A single tryptophan lies among the leucines and acidic loop residues that form this site on YedY, the catalytic subunit of a bacterial sulfoxide reductase. The binder facing it is a 118-residue nanobody, numbered sequentially rather than by an antibody scheme. All structures and binding effects here are predicted by computation, not measured in a laboratory.

The target sequence is: MERLPPGQILTQRFPILTYGEEPEVSREAWRFALSGLVARPLTLTYEELLALPQVELTRDFHCVTRWSRLDVAWKGVRVRDLLERARPKEEAVAALVRSYGGYTTNLLLEDLLREDVILAHTLFGQPLPRERGGPVRLLVPHLYAWKSAKWVREIELLDHLELGFWERLGYHWRGDPWKEERFQEGPIPAASLRFRSRKEGP

The starting nanobody is: QVQLQESGGGLVQAGGSLRLSCTTSGFTSSPDIYSWFRQAPGEEREFVGRITTFSGSTRYADSVKGRFTISRDNAKNTFYLQMNSLKTEDTAVYYCAAKNLFEEGYYWGQGTQVTVSS

Predicted complex (target, then binder):
């Protein structure tokens, strides 16, 4: 089955998996920031997001817990278009994605730049429901689903990879389903477990 | 201790080619990202390009895209910058750099001079 990654089974359901409490963020209150190692930090309201060029995509959705849903229809704004406006600095190689409610996940900048990575506000032609990450979620369809952060509020560009929530608990730092990257191979680097401190100058 | 050493710089006529090499040593684990930067006199250092080990993905500055190519030889702990169709504005000291993905900052070489004459 060329369409299912290794170890996945097909489902026609779309299970909802949430760790912790689901944040409640109205469209009116929703804000997004693209920050960190960018020359031009940007912020968006929901209305500003809707005013940007929109794309409709159909992509498969692969959960690390071994289920895949095929042909999931989304609408949203390409993250690469936002990155082009923000102008990543030369040293940027990775990002930390933050959600309302405190969830985090890390991504490579190269993964965010793929043309099918979007801020999604519409699922199967309907507004994205709260329990599926509404009003807006990140969609990273080429990686396992935990990389598609629900209730996304910030993407911070960094010159290093800082692990997010599941990655600190031993999930693979990248999560490529076609390489079956579910869990870290070997110990998690000690530097990845530390909180990033404020810079102290010389 | 970590060391990076550039080689292959020199004088070349516009339209010509050069290949720079960077040999790495002393890393506890192999670098995840290999990069080239350059600095012309009186200018800030600028990114030229990079390659990642985990995907083989490359990225280039717009000013060199289509003319410069980064490659690696895993067996020799060496990576390269192939520079074709050189222009006088490519004149600079070229630095190789490498980093581990989980560490801030880069390790730097000492630089090699590339001079493109008209």
């Amino acid at each position: 089955m060329e369409r299912l990654p290794p170890g996945q089974i097909l489902t026609q359901r779309f299970p909802i998996l949430t760790y912790g409490e689901e944040p409640e963020v109205s469209r009116e209150a929703w804000r997004f920031a693209l920050s960190g190692l960018v020359a031009r930090p940007l912020t968006l309201t929901y209305e500003e997001l809707l005013a940007l060029p929109q794309v409709e995509l159909t992509r498969d959705f692969h959960c690390v817990t071994r289920w895949s849903r095929l042909d999931v229809a989304w609408k949203g704004v390409r993250v690469r278009d936002l990155l082009e406006r923000a102008r990543p600095k030369e040293e940027a190689v990775a990002a930390l994605v933050r959600s309302y409610g405190g969830y985090t996940t890390n991504l490579l900048l190269e993964d965010l730049l793929r043309e099918d990575v979007i801020l999604a506000h519409t699922l199967f032609g309907q507004p994205l429901p709260r329990e599926r990450g509404g009003p807006v979620r990140l969609l990273v369809p080429h990686l396992y689903a935990w990389k598609s952060a629900k209730w996304v509020r910030e993407i911070e560009l960094l010159d290093h990879l800082e692990l997010g929530f599941w990655e600190r608990l031993g999930y693979h730092w990248r999560g490529d389903p076609w390489k079956e990257e579910r869990f870290q191979e070997g110990p998690i680097p000690a530097a990845s477990l530390r909180f990033r401190s404020r810079k102290e100058g010389p | 201790q970590v060391q990076l050493q550039e080689s292959g710089g020199g004088l070349v006529q516009a339209g010509g080619s050069l290949r720079l090499s960077c040999t790495t040593s002393g890393f506890t684990s192999s670098p995840d990202i290999y990069s080239w930067f350059r600095q012309a006199p009186g200018e800030e250092r600028e990114f030229v390009g990079r390659i990642t080990t985990f995907s083989g993905s490359t990225r280039y500055a717009d000013s060199v895209k289509g003319r410069f190519t980064i490659s690696r030889d895993n067996a020799k702990n060496t990576f390269y910058l192939q520079m074709n169709s050189l222009k006088t504005e490519d004149t600079a000291v070229y630095y190789c750099a490498a980093k581990n993905l989980f560490e801030e900052g880069y390790y730097w070489g000492q630089g090699t001079q590339v001079t493109v004459s008209s």

In CDR2, the binder's Arg50 hydrogen-bonds to the target backbone at Glu90 and Ala92, Phe54 rests on target Leu108 and Trp173, and Ser55 bonds to target Glu110. CDR3 follows the target loop from Asp159 to Leu163. Each step mutates the template, the best nanobody so far. Mutated positions always belong to the binder, and the residues they contact to the target.

The series opens with Lys99Trp, Leu101Trp, Glu104Tyr and Gly105Arg in CDR3. Lys99 bonds to the Asp159 backbone, while Leu101 pairs its backbone with Leu161 and lies against that residue, Leu108 and Trp173. Glu104 rests on His160, and Gly105 grazes Asp159. The variant ranks lower, and no reliable binding arrangement emerges. So much added bulk may crowd the loop, although no mutation can be singled out.

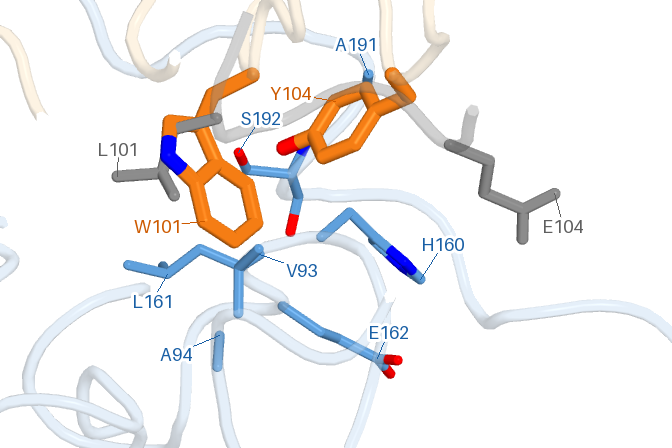
Leu101Trp and Glu104Tyr are overlaid on the template's pose near target His160 and Leu161, with old side chains gray, new ones orange and target residues blue. The close-ups each come from a single predicted structure, whose polar contacts are dashed; the discussion ignores those that don't recur across predictions.

Phe102Val replaces a CDR3 ring that spans Leu161, Leu163, Trp173 and Pro189. The result is a predicted loss. The variant's placement is uncertain, but valine is probably too short to cover this nonpolar surface.

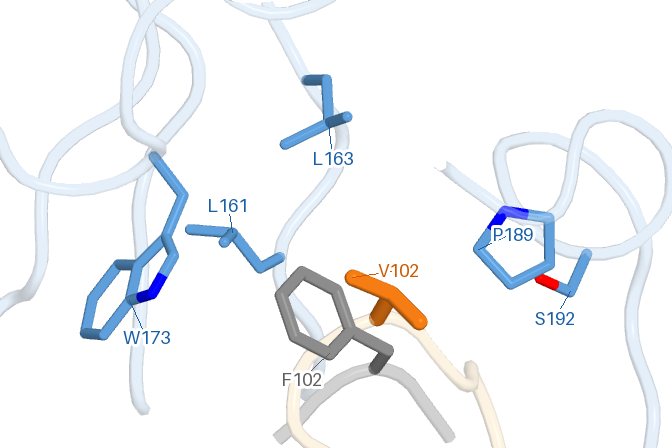
Phe102Val is shown with target Leu161, Leu163, Trp173 and Pro189.

Glu104Arg reverses the charge of the side chain resting on His160. This variant is expected to be a much stronger binder and becomes the template. Arg104 keeps the His160 contact, the nanobody shifts, and its Ser57 gains a hydrogen bond to Glu110. A positive charge plausibly suits the neighborhood of the target's acidic Asp159 better than a negative one.

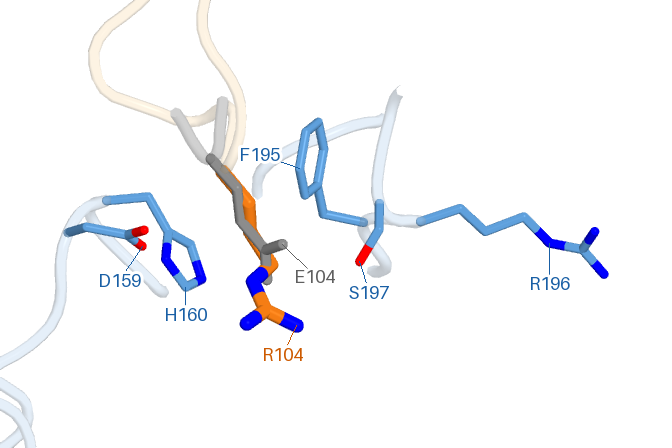
Glu104Arg is shown beside target Asp159 and His160.

The next step combines Arg59Trp, Lys99Tyr, Leu101Val and Phe102Leu. Arg59, in CDR2, only skims the loop around Glu90. Lys99 holds the Asp159 backbone, and Leu101 and Phe102 cover the leucines and Trp173. The predicted loss is large, with no dependable pose. Shrinking both hydrophobic residues while replacing two positive charges with rings may undermine packing and electrostatics together.

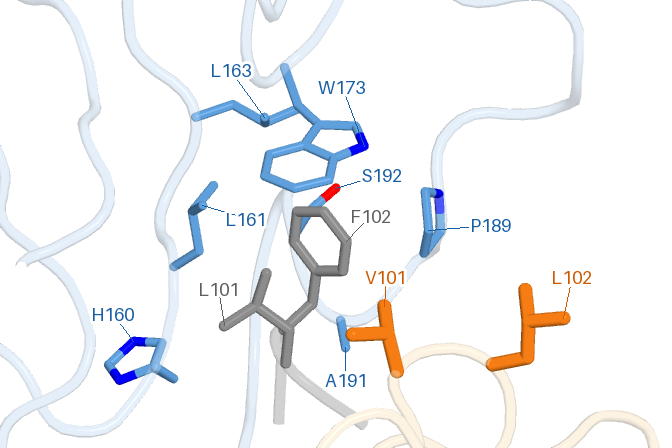
Phe102Leu and Leu101Val are overlaid on the template's pose near target Leu161, Leu163 and Trp173.

Phe102Lys, Glu103Ser, Tyr106Asn and Tyr107Asp all fall in CDR3. Only Phe102 is closely engaged, since Glu103 just brushes Asp159 and His160 and neither tyrosine makes lasting contact. The design ranks lower. Lys102 merely grazes His160 and Leu161, Ser103 grazes His160, and the others stay unengaged. Lost hydrophobic packing is a likely contributor, though it is not isolated here.

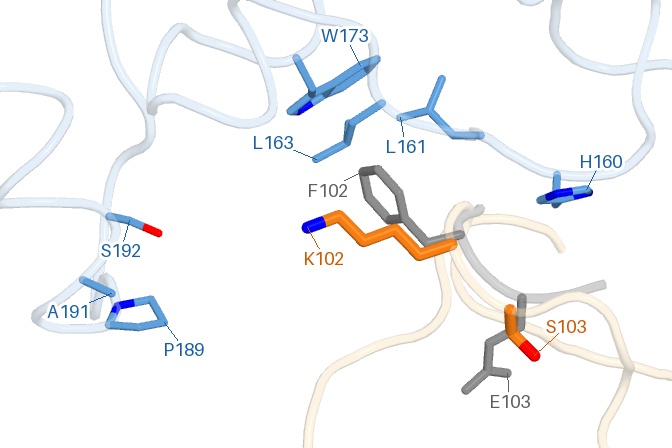
Phe102Lys and Glu103Ser appear with target His160, Leu161 and Trp173.

Arg59Asp, Phe102Tyr, Arg104Asn and Tyr107Gln alter, respectively, a glancing contact near Glu90, the ring on Trp173, the partner of His160 and a position without stable contacts. A much weaker binder is expected, and it cannot be placed with confidence. Removing two arginines and adding an aspartate may be poorly tolerated at so acidic a site.

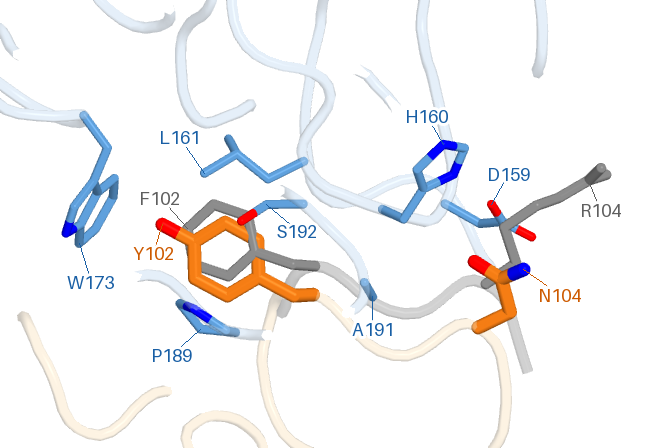
Phe102Tyr and Arg104Asn appear with target Asp159, His160 and Trp173.

Phe102Arg, made alone, puts a charged side chain where the ring meets Leu161, Leu163, Trp173, Pro189 and Ser192. It ranks about level with the template, which is kept. Arg102 lies along Leu161 and Leu163 and hydrogen-bonds to the Leu161 backbone. Its long stem and new bond may offset the packing given up, including that on Trp173.

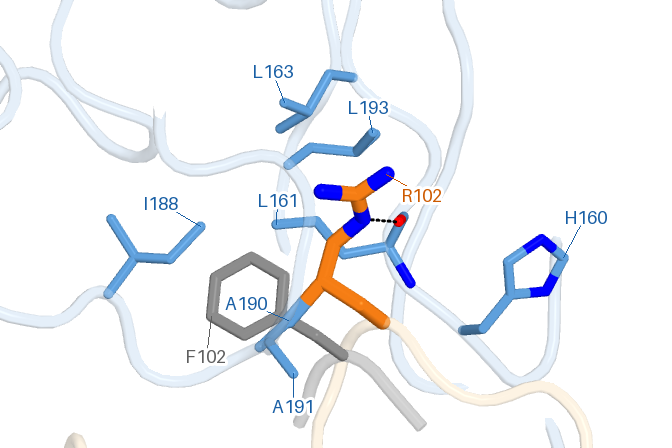
Phe102Arg is shown with target His160, Leu161 and Leu163.

Lys99Asn shortens and neutralizes the side chain that bonds to the Asp159 backbone. A large predicted loss follows. There is no trustworthy pose to inspect, but asparagine presumably lacks the reach for that bond and the charge to complement the acidic surroundings.

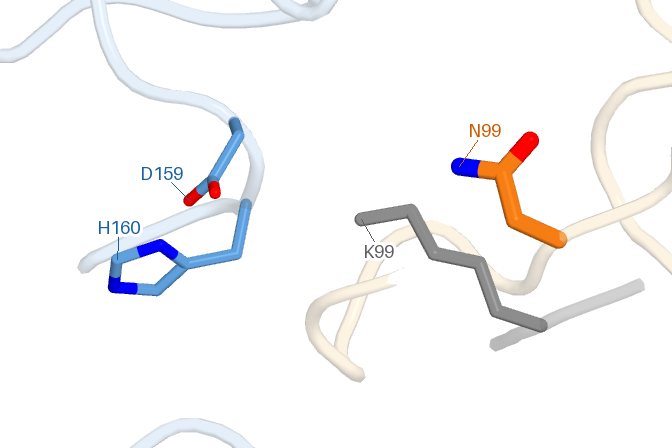
Lys99Asn is shown beside target Asp159 and His160.

Leu101Ile moves the branch point of the side chain seated on Leu108, Leu161 and Trp173. The variant ranks higher and is carried forward. Ile101 retains Leu108, Leu161 and the backbone pairing, but trades Trp173 for Val93. In CDR2, Phe54 returns to Trp173, the Ser55 backbone bonds to Glu110, and Ser57 now leans on Glu110 instead of bonding to it. Branching nearer the backbone may let both loops settle more snugly.

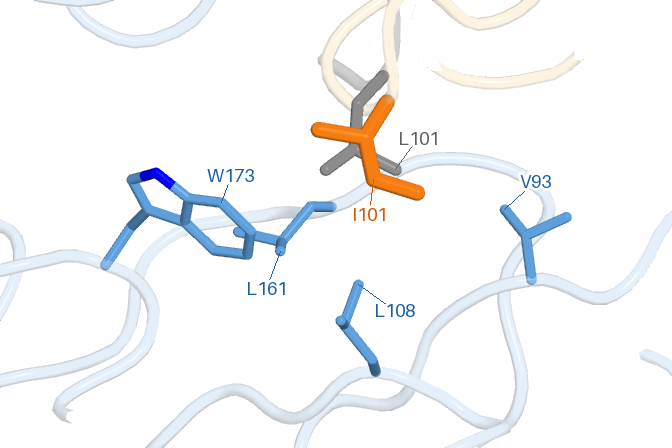
Leu101Ile appears among target Val93, Leu108, Leu161 and Trp173.

Ile33Val, Thr53Ser, Ser57Ala and Lys99Arg come together. Ile33, in CDR1, touches Val93, Thr53 has no persistent partner, Ser57 leans on Glu110, and Lys99 bonds to the Asp159 backbone. The set brings a predicted gain, and all four mutations enter the template. Val33 and Ser53 lack stable contacts, Ala57 and Arg99 preserve those of their predecessors, and the binder's Arg104 gains a salt bridge to Asp159. That bridge may explain the gain, but no single mutation can be credited.

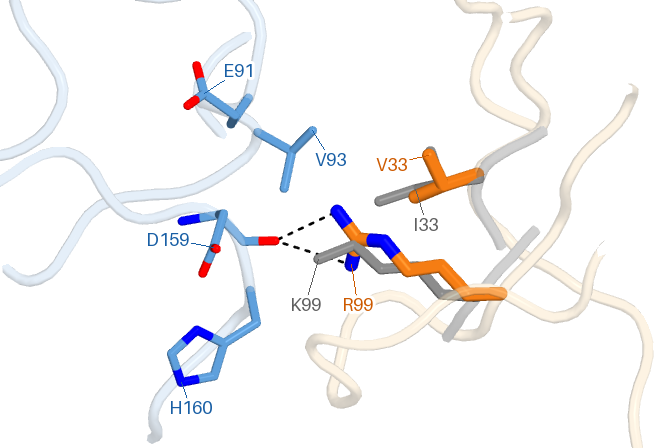
Lys99Arg and Ile33Val are shown with target Val93 and Asp159.

Phe54His, Gly56Lys, Arg99Trp and Phe102Ile span CDR2 and CDR3. Both phenylalanines meet Trp173 and neighboring leucines, Gly56 brushes Glu110, and Arg99 holds the Asp159 backbone. This design ranks far lower and has no well-defined pose. Disturbing both aromatic contacts along with a polar anchor is probably more than the interface can absorb.

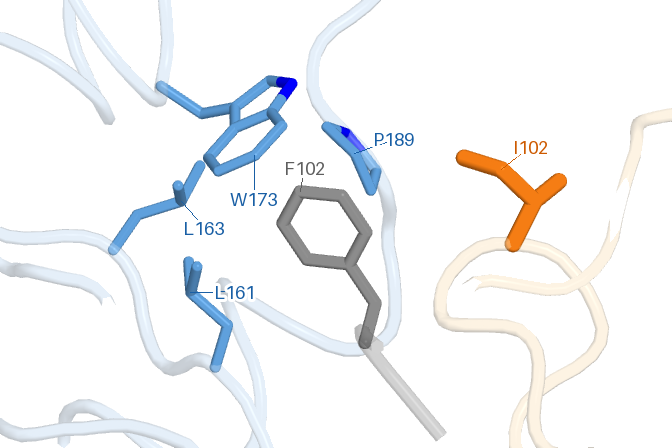
Phe102Ile is overlaid on the template's pose near target Leu161, Leu163 and Trp173.

Another step joins Ser55His, Arg59Glu, Phe102Ala and Glu103Gln. Ser55 bonds to Glu110, and Arg59 by now bonds to the backbone of Pro88 and Lys89 while resting on Glu90. Phe102 covers Leu161, Leu163 and Trp173, and Glu103 remains peripheral. The variant is expected to be a far weaker binder. Its contacts are unresolved, but a glutamate near Glu90 could be repelled, and alanine offers little surface for packing.

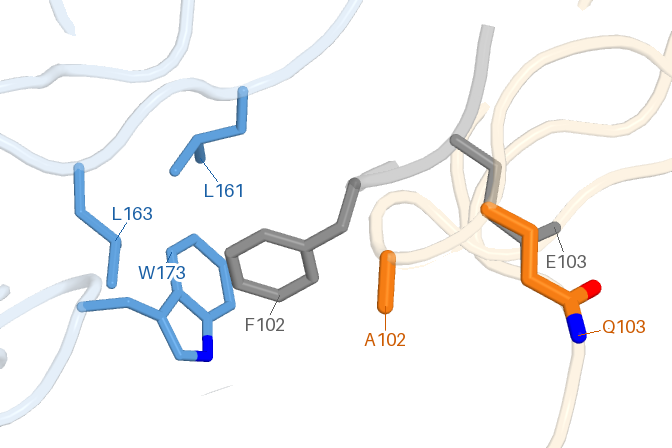
Phe102Ala and Glu103Gln are overlaid on the template's pose with target Leu161, Leu163 and Trp173.

Phe54Trp enlarges the CDR2 ring that sits against Leu108, Glu110 and Trp173. The predicted loss is large. Trp54 keeps only Leu108, while the binder's Ser55 loses its backbone bond to Glu110 and its Ile101 leaves Leu108. The indole seems too big for the space, displacing its neighbors.

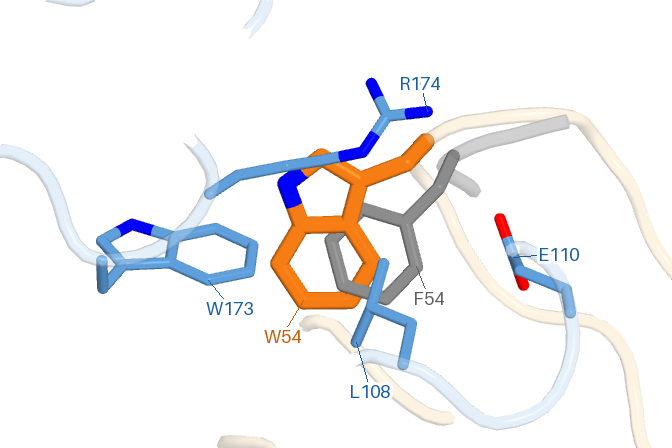
Phe54Trp appears with target Leu108, Glu110, Trp173 and Arg174.

Phe54Tyr adds a hydroxyl to the same ring on Leu108, Glu110 and Trp173. It ranks lower than the template. Tyr54 holds Leu108 and Trp173 but not Glu110, and Ile101 again parts from Leu108. Even one extra oxygen appears to strain a close fit.

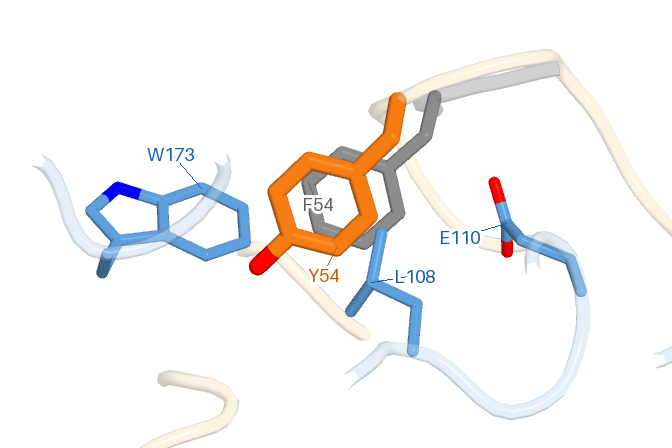
Phe54Tyr is shown with target Leu108, Glu110 and Trp173.

Phe54Arg exchanges that ring, with its largely nonpolar contacts, for a flexible cation. A much weaker binder is expected. Arg54 lies against the target's Arg174, close to its positive charge and that of Lys179. Glu110 loses its contacts with the binder's Ala57 and Ser55 backbone, and Ile101 loses Leu108. Repulsion probably compounds the missing packing.

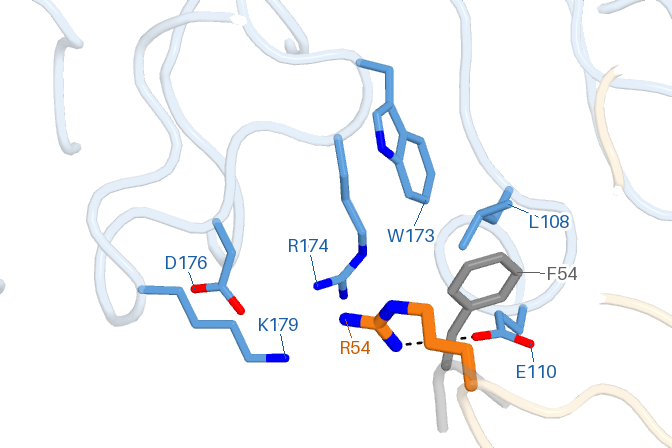
Phe54Arg appears with target Leu108, Trp173, Arg174 and Lys179.

Ser55Asn changes the CDR2 residue that grips Glu110 through both its hydroxyl and its backbone. The variant ranks far lower. Asn55 scarcely meets Glu110, Phe54 also loses that residue, and Ile101 comes off Leu108. Serine's small size may be what lets side chain and backbone approach the carboxylate together.

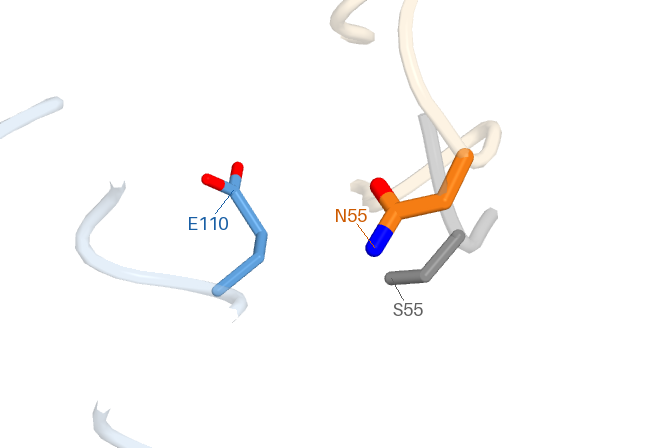
Ser55Asn is shown beside target Glu110.

Ser55Lys substitutes a long, positive side chain for the same partner of Glu110. This is a predicted loss. The backbone bond survives, but the side-chain bond and the Ile101 contact with Leu108 disappear, and Lys55 lies near the target's like-charged Arg114 and Arg174. The surviving bond may be why lysine costs less than asparagine.

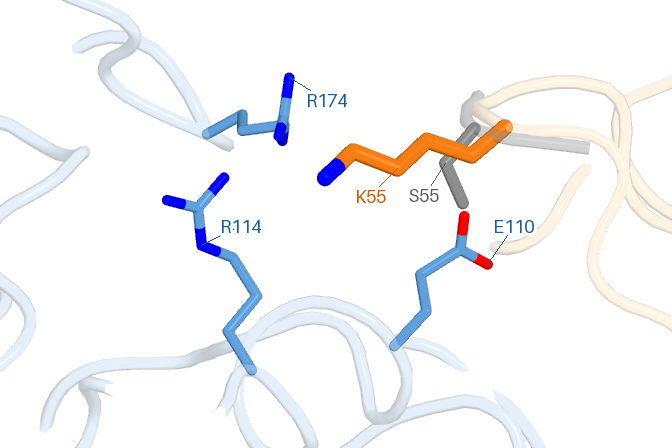
Ser55Lys appears with target Glu110, Arg114 and Arg174.

Ser55Asn is then combined with Ala57Ser, Asn100Ser and Tyr106Pro. Ser55 and Ala57 both meet Glu110, whereas the two CDR3 residues have no lasting contact. The design ranks far lower. Here Asn55 does hydrogen-bond to Glu110, though not through its backbone, and Ser57 still rests there. Phe54 loses Glu110, and Arg59 its bond to Lys89. The missing backbone bond may again matter, although the other mutations could contribute.

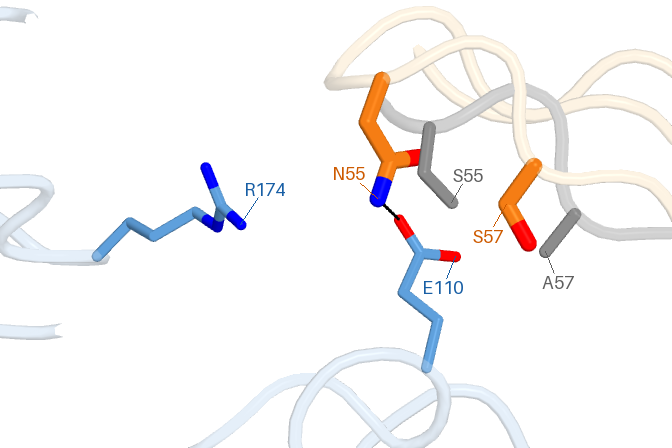
Ser55Asn and Ala57Ser are shown with target Glu110 and Arg174.

The highest-ranked design carries Ile33Val, Thr53Ser, Ser57Ala, Lys99Arg, Leu101Ile and Glu104Arg. Its interface is confidently modelled, and it is expected to be a much stronger binder than the starting nanobody.

Its sequence is: QVQLQESGGGLVQAGGSLRLSCTTSGFTSSPDVYSWFRQAPGEEREFVGRITSFSGATRYADSVKGRFTISRDNAKNTFYLQMNSLKTEDTAVYYCAARNIFERGYYWGQGTQVTVSS

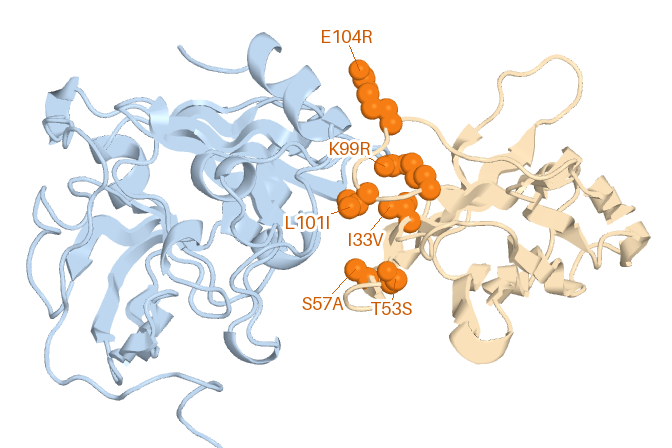
The whole complex shows the target in pale blue and the binder in pale orange, with side chains that differ from the start as orange spheres.

The predictions favor a closely fitted hydrophobic center flanked by polar anchors. Over the target's leucines and Trp173, they prefer phenylalanine at binder position 54 and isoleucine at 101, whose backbone pairs with Leu161. Position 102 calls for a side chain that covers Leu161 and Leu163, as phenylalanine and arginine both do. Around this center they favor a small serine at 55 for Glu110, a long positive donor at 99 for the Asp159 backbone, and arginine rather than glutamate at 104. The binder's Arg50 and Arg59 hold the target backbone around Glu90, although neither is tested alone. The predictions argue against larger or charged residues at 54 and 55, short ones at 99 and 102, and negative charge facing the site's acidic loops.